A lone phenylalanine is the only aromatic residue in the site that this nanobody faces on an acyl carrier protein from Streptomyces. Around it lie aliphatic side chains and a helical surface of alanines edged with acidic residues.

The target sequence is: MGKAYGVVADILVGKFQFTEGELSPGATLEEIDLDSLGRVEFALTLRESTGVPFGDDQITLDTTLGEIADAVEAAWGAGTAVAPR

The starting nanobody is: QVQLVESGGGSVQAGGSLRLSCAASGNLSSMKIVGWFRQAPGKEREGVAALFRKFGITYYADSVKGRFTVSLDNAKNTVYLQMNSLKPEDTALYYCAAADKFRGGNPFDPGGMDYWGQGTQVTVSA

Predicted starting complex, target first:
Amino acid sequence: MGKAYGVVADILVGKFQFTEGELSPGATLEEIDLDSLGRVEFALTLRESTGVPFGDDQITLDTTLGEIADAVEAAWGAGTAVAPR
Amino acid sequence: QVQLVESGGGSVQAGGSLRLSCAASGNLSSMKIVGWFRQAPGKEREGVAALFRKFGITYYADSVKGRFTVSLDNAKNTVYLQMNSLKPEDTALYYCAAADKFRGGNPFDPGGMDYWGQGTQVTVSA
Repeated sequence: MGKAYGVVADILVGKFQFTEGELSPGATLEEIDLDSLGRVEFALTLRESTGVPFGDDQITLDTTLGEIADAVEAAWGAGTAVAPR
Repeated sequence: QVQLVESGGGSVQAGGSLRLSCAASGNLSSMKIVGWFRQAPGKEREGVAALFRKFGITYYADSVKGRFTVSLDNAKNTVYLQMNSLKPEDTALYYCAAADKFRGGNPFDPGGMDYWGQGTQVTVSA
């Protein structure tokens, strides 16, 4: 699993109190049971932590953690955001 | 299974604007990434702008940030590149491209794209 996935997972573990065992790249937000308020806060945290401009309505119940990680990795590769050290 | 057709290229003076269109036939909704690339004479093809369809997130090369905007019209199955404040160094053959998955790393890597249009010429005179 790549660095981008690690950032996504760390947010969920650290700020939303999931365990690593509950998370995988193939898991949807519905499958990990992230409620509507949690999804809004998660999108905000993603934007702040990664600089990627995820829209409020772009992260939905059928979105997987791997898809989010892909968008973050693409931003790092395109030079629009800086990977954490 | 996707065919891409660019249009809107032409000649313009520096400081001018053009809007490129990329009409897709086939199932563009199954594509993960759509993007614009360009190739100037004697140079390698370079990524200009990319869009992750699922999230609507856009990425731009540093050389075009603030001047170019990529957008998607889902109803028309068409991707646009609005090019403002054009410079002579923007002169190139512009290509629309799409991929059915993100292959990691750099979204501006031409090797990550599955489908390509024929290209449309943009010429910016001083």

Residues are numbered sequentially along each chain, without an antibody scheme. All structures and all changes in binding described here come from computation, not measurement.

At the start, the binder's F55 in CDR2 nestles among target F54, Q58, T63, E67, I68 and A71, with binder I57 alongside. Other CDR2 and CDR3 residues cover the target from D70 to A78. Each mutant is made from, and compared with, the best design so far, called the reference.

The first mutant pairs M31F in CDR1 with F52I in CDR2, and predicted binding is reduced. Binder M31 has no stable contact, whereas F52 rests on target D70, A71 and A74. The mutant cannot be placed reliably, and neither edit can be singled out.

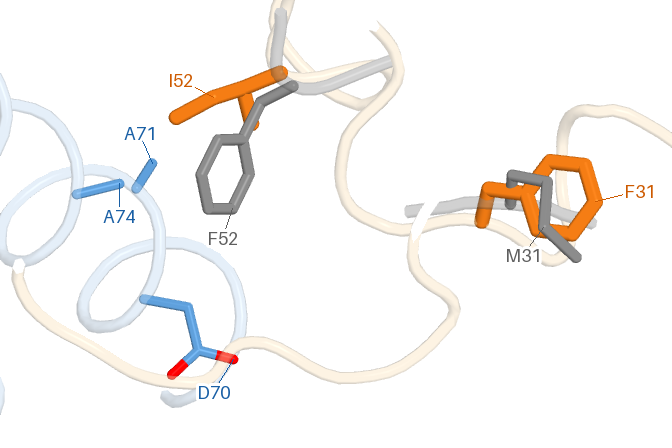
F52I and M31F near target D70, A71 and A74, with old side chains gray, new ones orange and target residues blue. Each close-up shows one of several predicted models, with close polar atoms joined by dashes; the discussion ignores those that don't recur across predictions.

With F102R and P107W in CDR3, predicted affinity falls sharply. The binder's original phenylalanine covers target D70, E73 and A74, and its proline covers A74, G77 and A78. Adding charge and bulk may spoil that fit, but there is no dependable model to inspect.

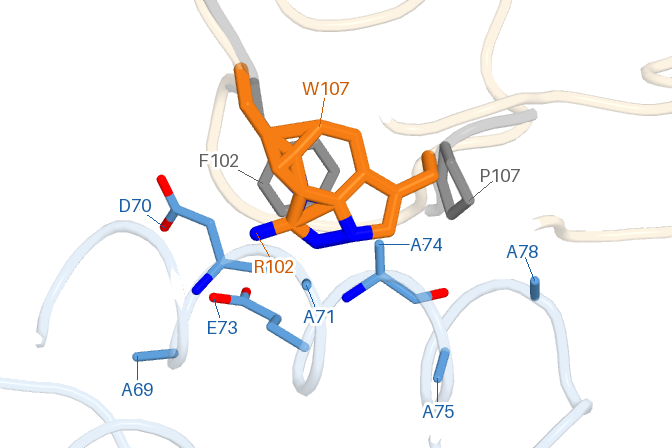
F102R and P107W laid onto the earlier pose, near target D70, E73, A74 and A78.

G56P in CDR2 together with P107K leaves predicted binding essentially unchanged. The new proline's backbone hydrogen-bonds to target Q58. The lysine gives up packing on target G77 and A78 but hydrogen-bonds to the backbone of A74 and A78, so gains and losses may cancel.

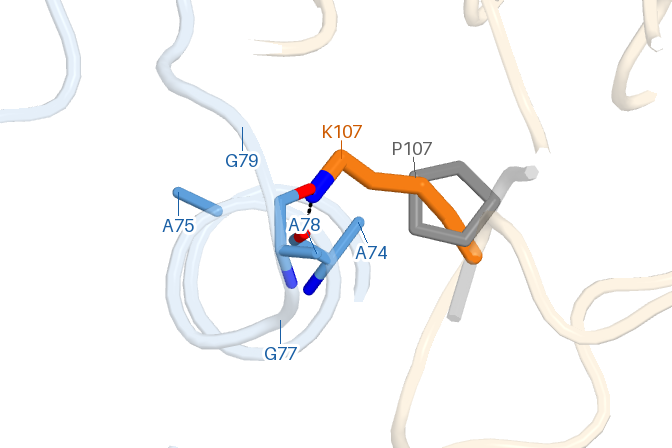
P107K beside target A74, G77 and A78.

Y59M in CDR2 is computed to be favorable. The tyrosine's hydrogen bond to the backbone of target A71 goes, while methionine keeps the packing on A74, A75 and A78 and also reaches T80. A flexible, nonpolar chain plausibly suits this alanine patch better than a rigid ring. This mutant becomes the reference.

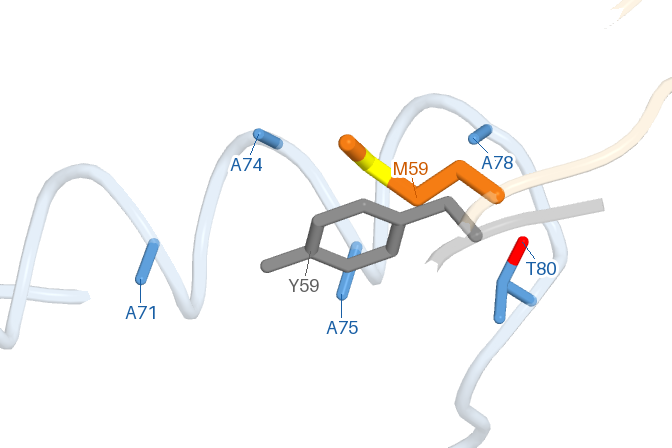
Y59M among target A71, A74, A75, A78 and T80.

Predicted affinity falls with K54S in CDR2. The binder's lysine lies against target T63 and E67 and forms a salt bridge with the latter. Serine, short and neutral, only grazes target Q58, so the lost charge pair and packing probably explain the decline.

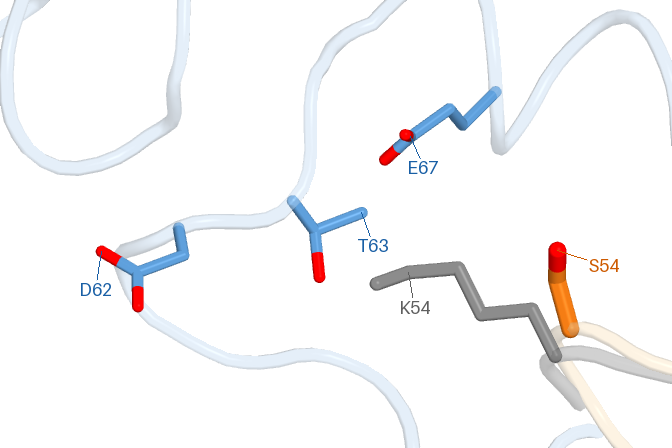
K54S near target D62, T63 and E67.

F52I alone makes no appreciable difference to predicted binding. Isoleucine keeps the contact with target A71 while losing D70 and A74, so the ring appears dispensable. This casts suspicion on M31F in the first mutant, although the reference has since changed.

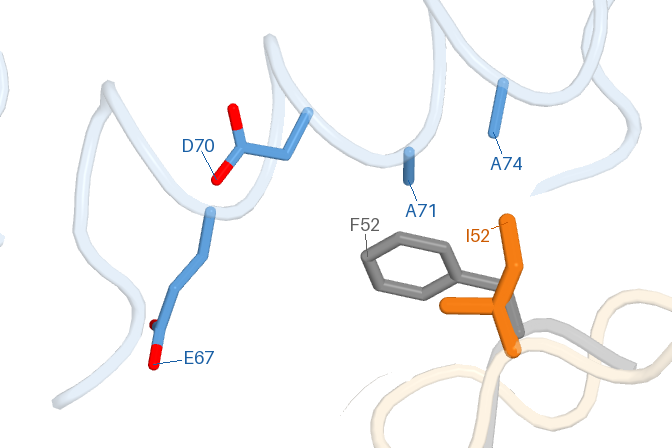
F52I facing target D70, A71 and A74.

The combination of F52H and P107Y is computed to be strongly unfavorable. It puts a more polar ring where the binder meets target A71 and a larger one where it meets G77 and A78. With no trustworthy pose, either could be responsible.

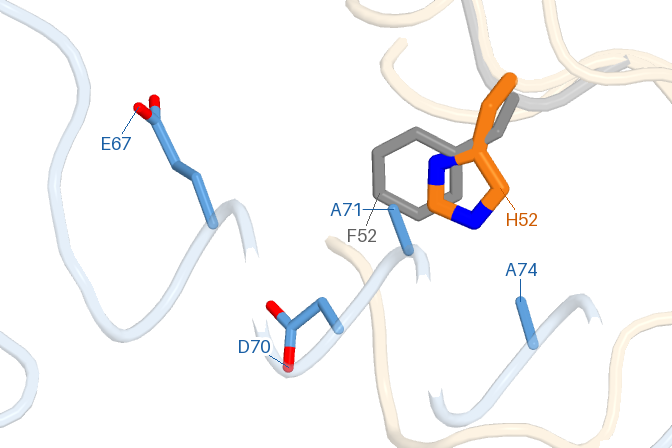
F52H laid onto the earlier pose, near target E67, D70, A71 and A74.

For F102Q with N106A, both in CDR3, predicted binding is greatly reduced. The asparagine only brushes target G77 and A78, so losing the ring over D70, E73 and A74 seems the likelier cause. The edits are not separated, however, and the mutant's placement is uncertain.

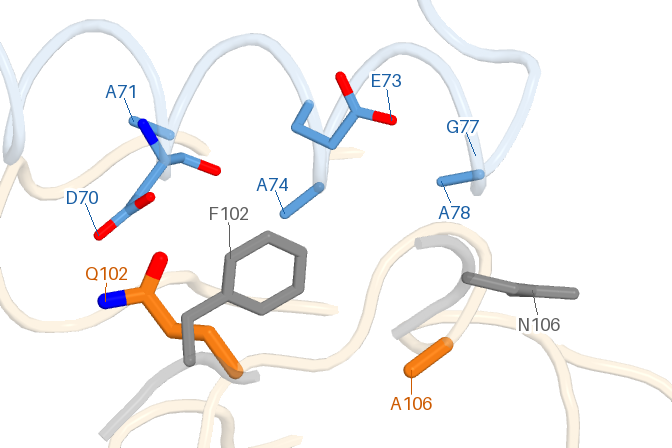
F102Q and N106A near target D70, E73, A74, G77 and A78.

A mutant carrying K32A in CDR1 and the reversion M59Y is inferior by the score. Alanine loses the lysine's salt bridge to target E67, while tyrosine regains its hydrogen bond to A71 and loses T80. Since the reversion undoes an earlier gain, the cost of K32A itself is unclear.

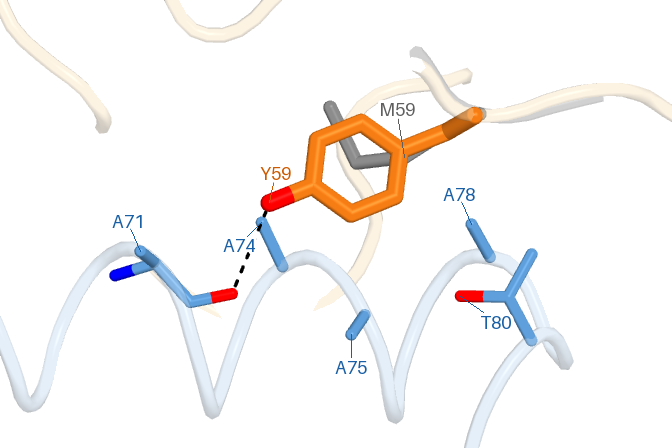
M59Y beside target A71, A74, A75, A78 and T80.

F102K lowers predicted affinity. Although target D70 and E73 are acidic, the lysine makes no lasting contact, and binder G105 loses its backbone hydrogen bond to E73. A new salt bridge from binder K32 to target D70 evidently does not compensate.

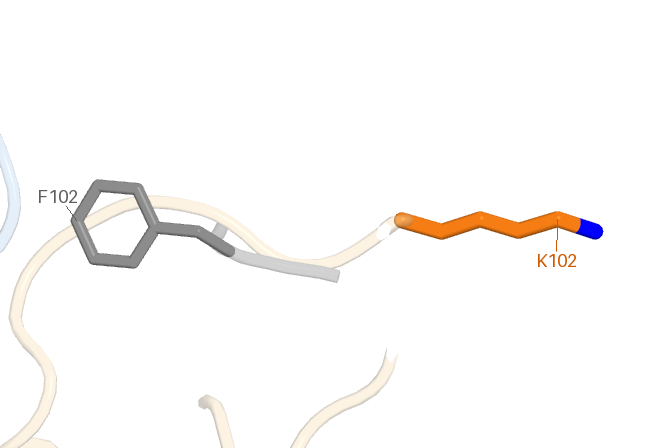
F102K, with the old binder laid onto the new pose and no target residue close enough to draw.

With P107V, predicted binding stays about level. Valine only skims target A78, where proline covers A74, G77 and A78. The proline's packing therefore seems to contribute little that is irreplaceable.

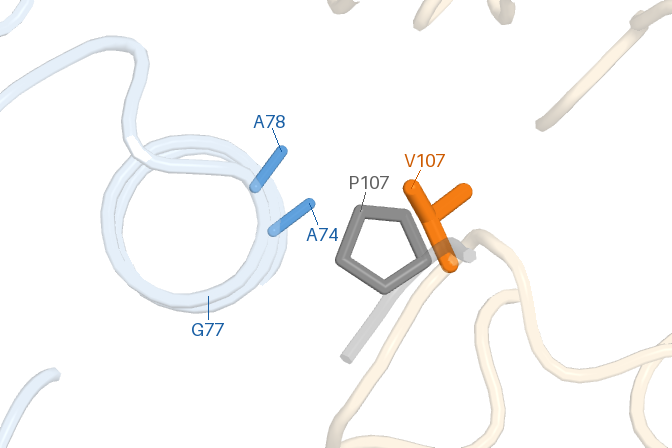
P107V near target A74, G77 and A78.

P107E brings a steep fall in predicted affinity, and no convincing pose emerges. A carboxylate would face backbone carbonyls near the end of the target's helix, on an already acidic surface. Repulsion is a reasonable inference, given that valine, and lysine alongside G56P, are tolerated.

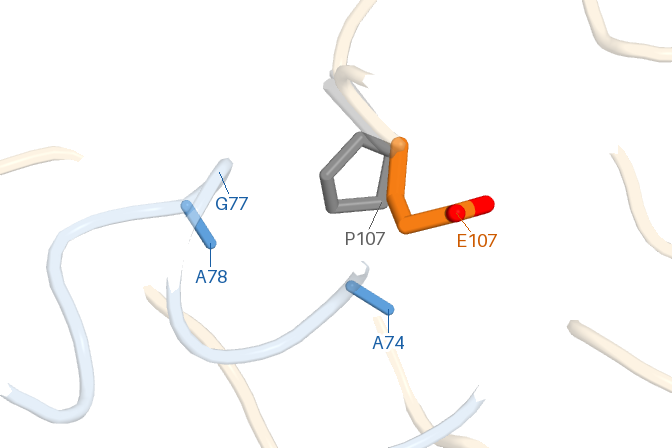
P107E laid onto the earlier pose, near target A74, G77 and A78.

The CDR3 edit F108N is computed to be unfavorable. Phenylalanine rests on target A78, whereas asparagine holds no contact, and the binder's framework residue K65 loses its hydrogen bond to the backbone of target G79. The nonpolar ring may help seat this edge of the interface.

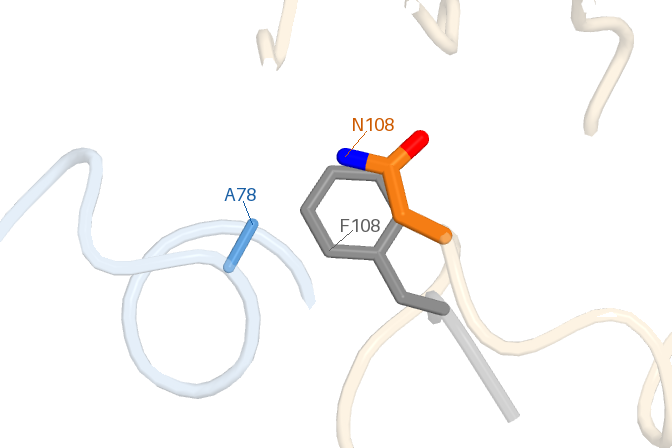
F108N beside target A78.

When G56L accompanies M59Y, predicted binding is about unchanged. Leucine, like glycine, hardly meets target Q58, and tyrosine again trades T80 for the hydrogen bond to A71. The contacts do not explain why the reversion carries no evident cost here.

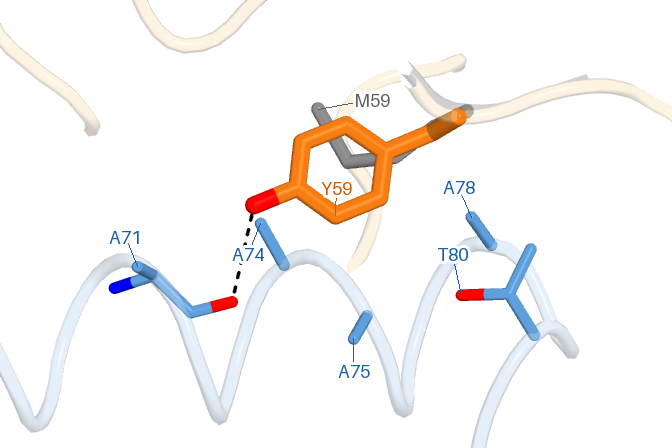
M59Y among target A71, A74, A75, A78 and T80.

Predicted binding is reduced by F102M. Methionine still touches target D70 and A74 but not E73, and the hydrogen bond from binder G105 to E73 disappears again. Nonpolar character alone seems insufficient, which suggests that the ring's broad, flat shape matters.

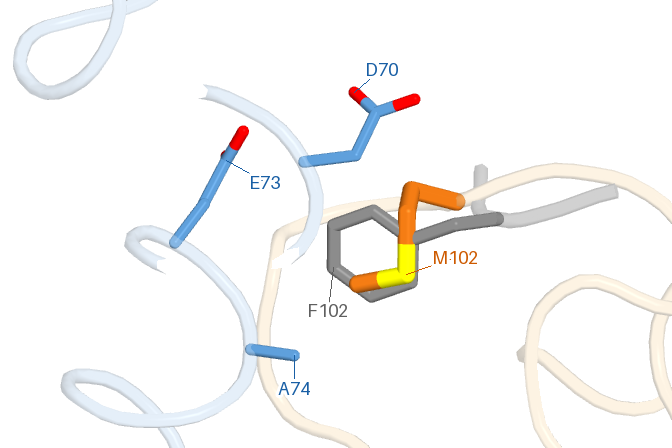
F102M against target D70, E73 and A74.

G56S combined with P107S lowers predicted affinity. The first serine stays on the fringe of target Q58. The second packs on target A74 and hydrogen-bonds to its backbone, but leaves G77 and A78 uncovered. Valine loses packing without penalty, so lost coverage alone is an incomplete explanation.

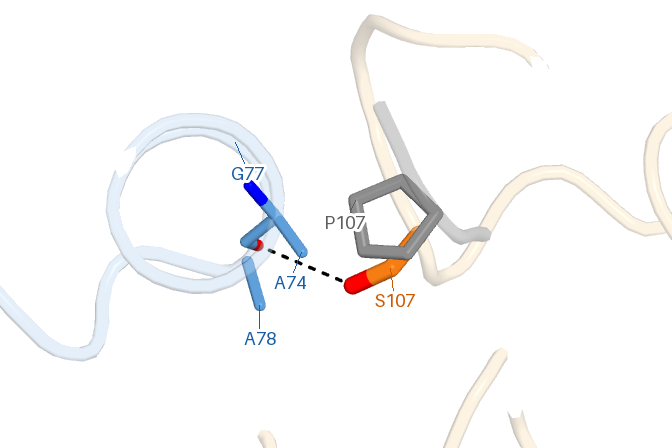
P107S near target A74, G77 and A78.

With G56D and N106T, predicted binding is improved. Aspartate remains marginal at target Q58, while threonine packs on target G77 and hydrogen-bonds to its backbone, even as binder P107 lets go of that glycine. The contacts point to threonine, but neither edit is tested alone. Both are carried into the new reference.

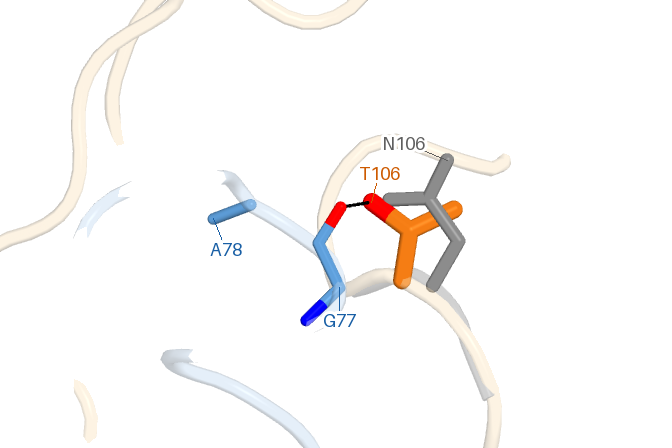
N106T beside target G77 and A78.

G104H in CDR3 is computed to be highly unfavorable, and the mutant has no reliable pose. The binder's glycine makes only glancing contact with target E73. Histidine may crowd the helix or disturb a loop shape that depends on glycine.

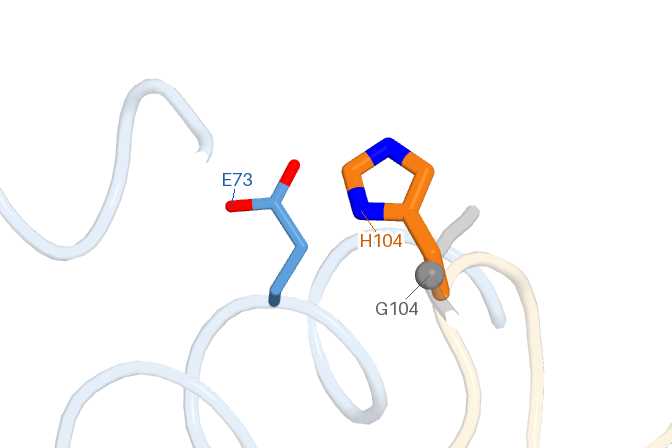
G104H near target E73.

The best design overall carries G56D, Y59M and N106T. Its predicted binding is far better than that of the start, and its modelled interface is moderately confident.

Its sequence is: QVQLVESGGGSVQAGGSLRLSCAASGNLSSMKIVGWFRQAPGKEREGVAALFRKFDITMYADSVKGRFTVSLDNAKNTVYLQMNSLKPEDTALYYCAAADKFRGGTPFDPGGMDYWGQGTQVTVSA

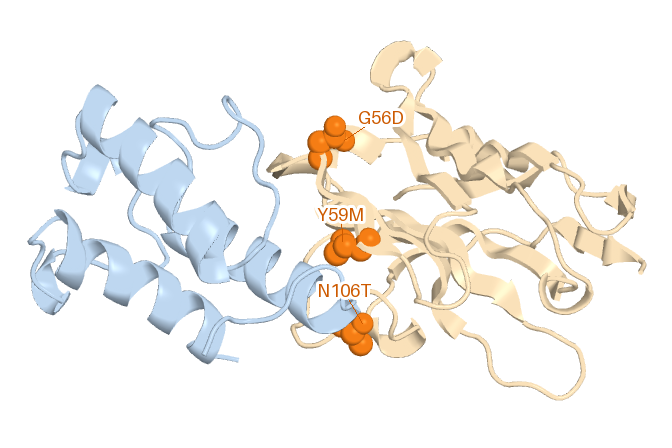
The final complex, with the target pale blue, the binder pale orange and side chains that differ from the start as orange spheres.

For this target, the predictions favor nonpolar cover over the alanines, with polar partners at the margins. Binder F55 and I57 cover the patch around target F54 throughout, though neither is varied. Along the helix, the preferred binder residues are methionine at 59 and phenylalanine at 102 and 108, while 52 accepts phenylalanine or isoleucine and 107 proline or valine. Binder K54, and perhaps K32, supplies useful positive charge opposite target E67. Threonine at binder 106, accompanied by aspartate at 56, is favored beside the exposed backbone of target G77.

The predictions argue against shortening binder K54, replacing the rings at 102 or 108, placing glutamate at 107, or putting histidine in place of G104. Large aromatics at 107 are also suspect, although they appear only in paired edits.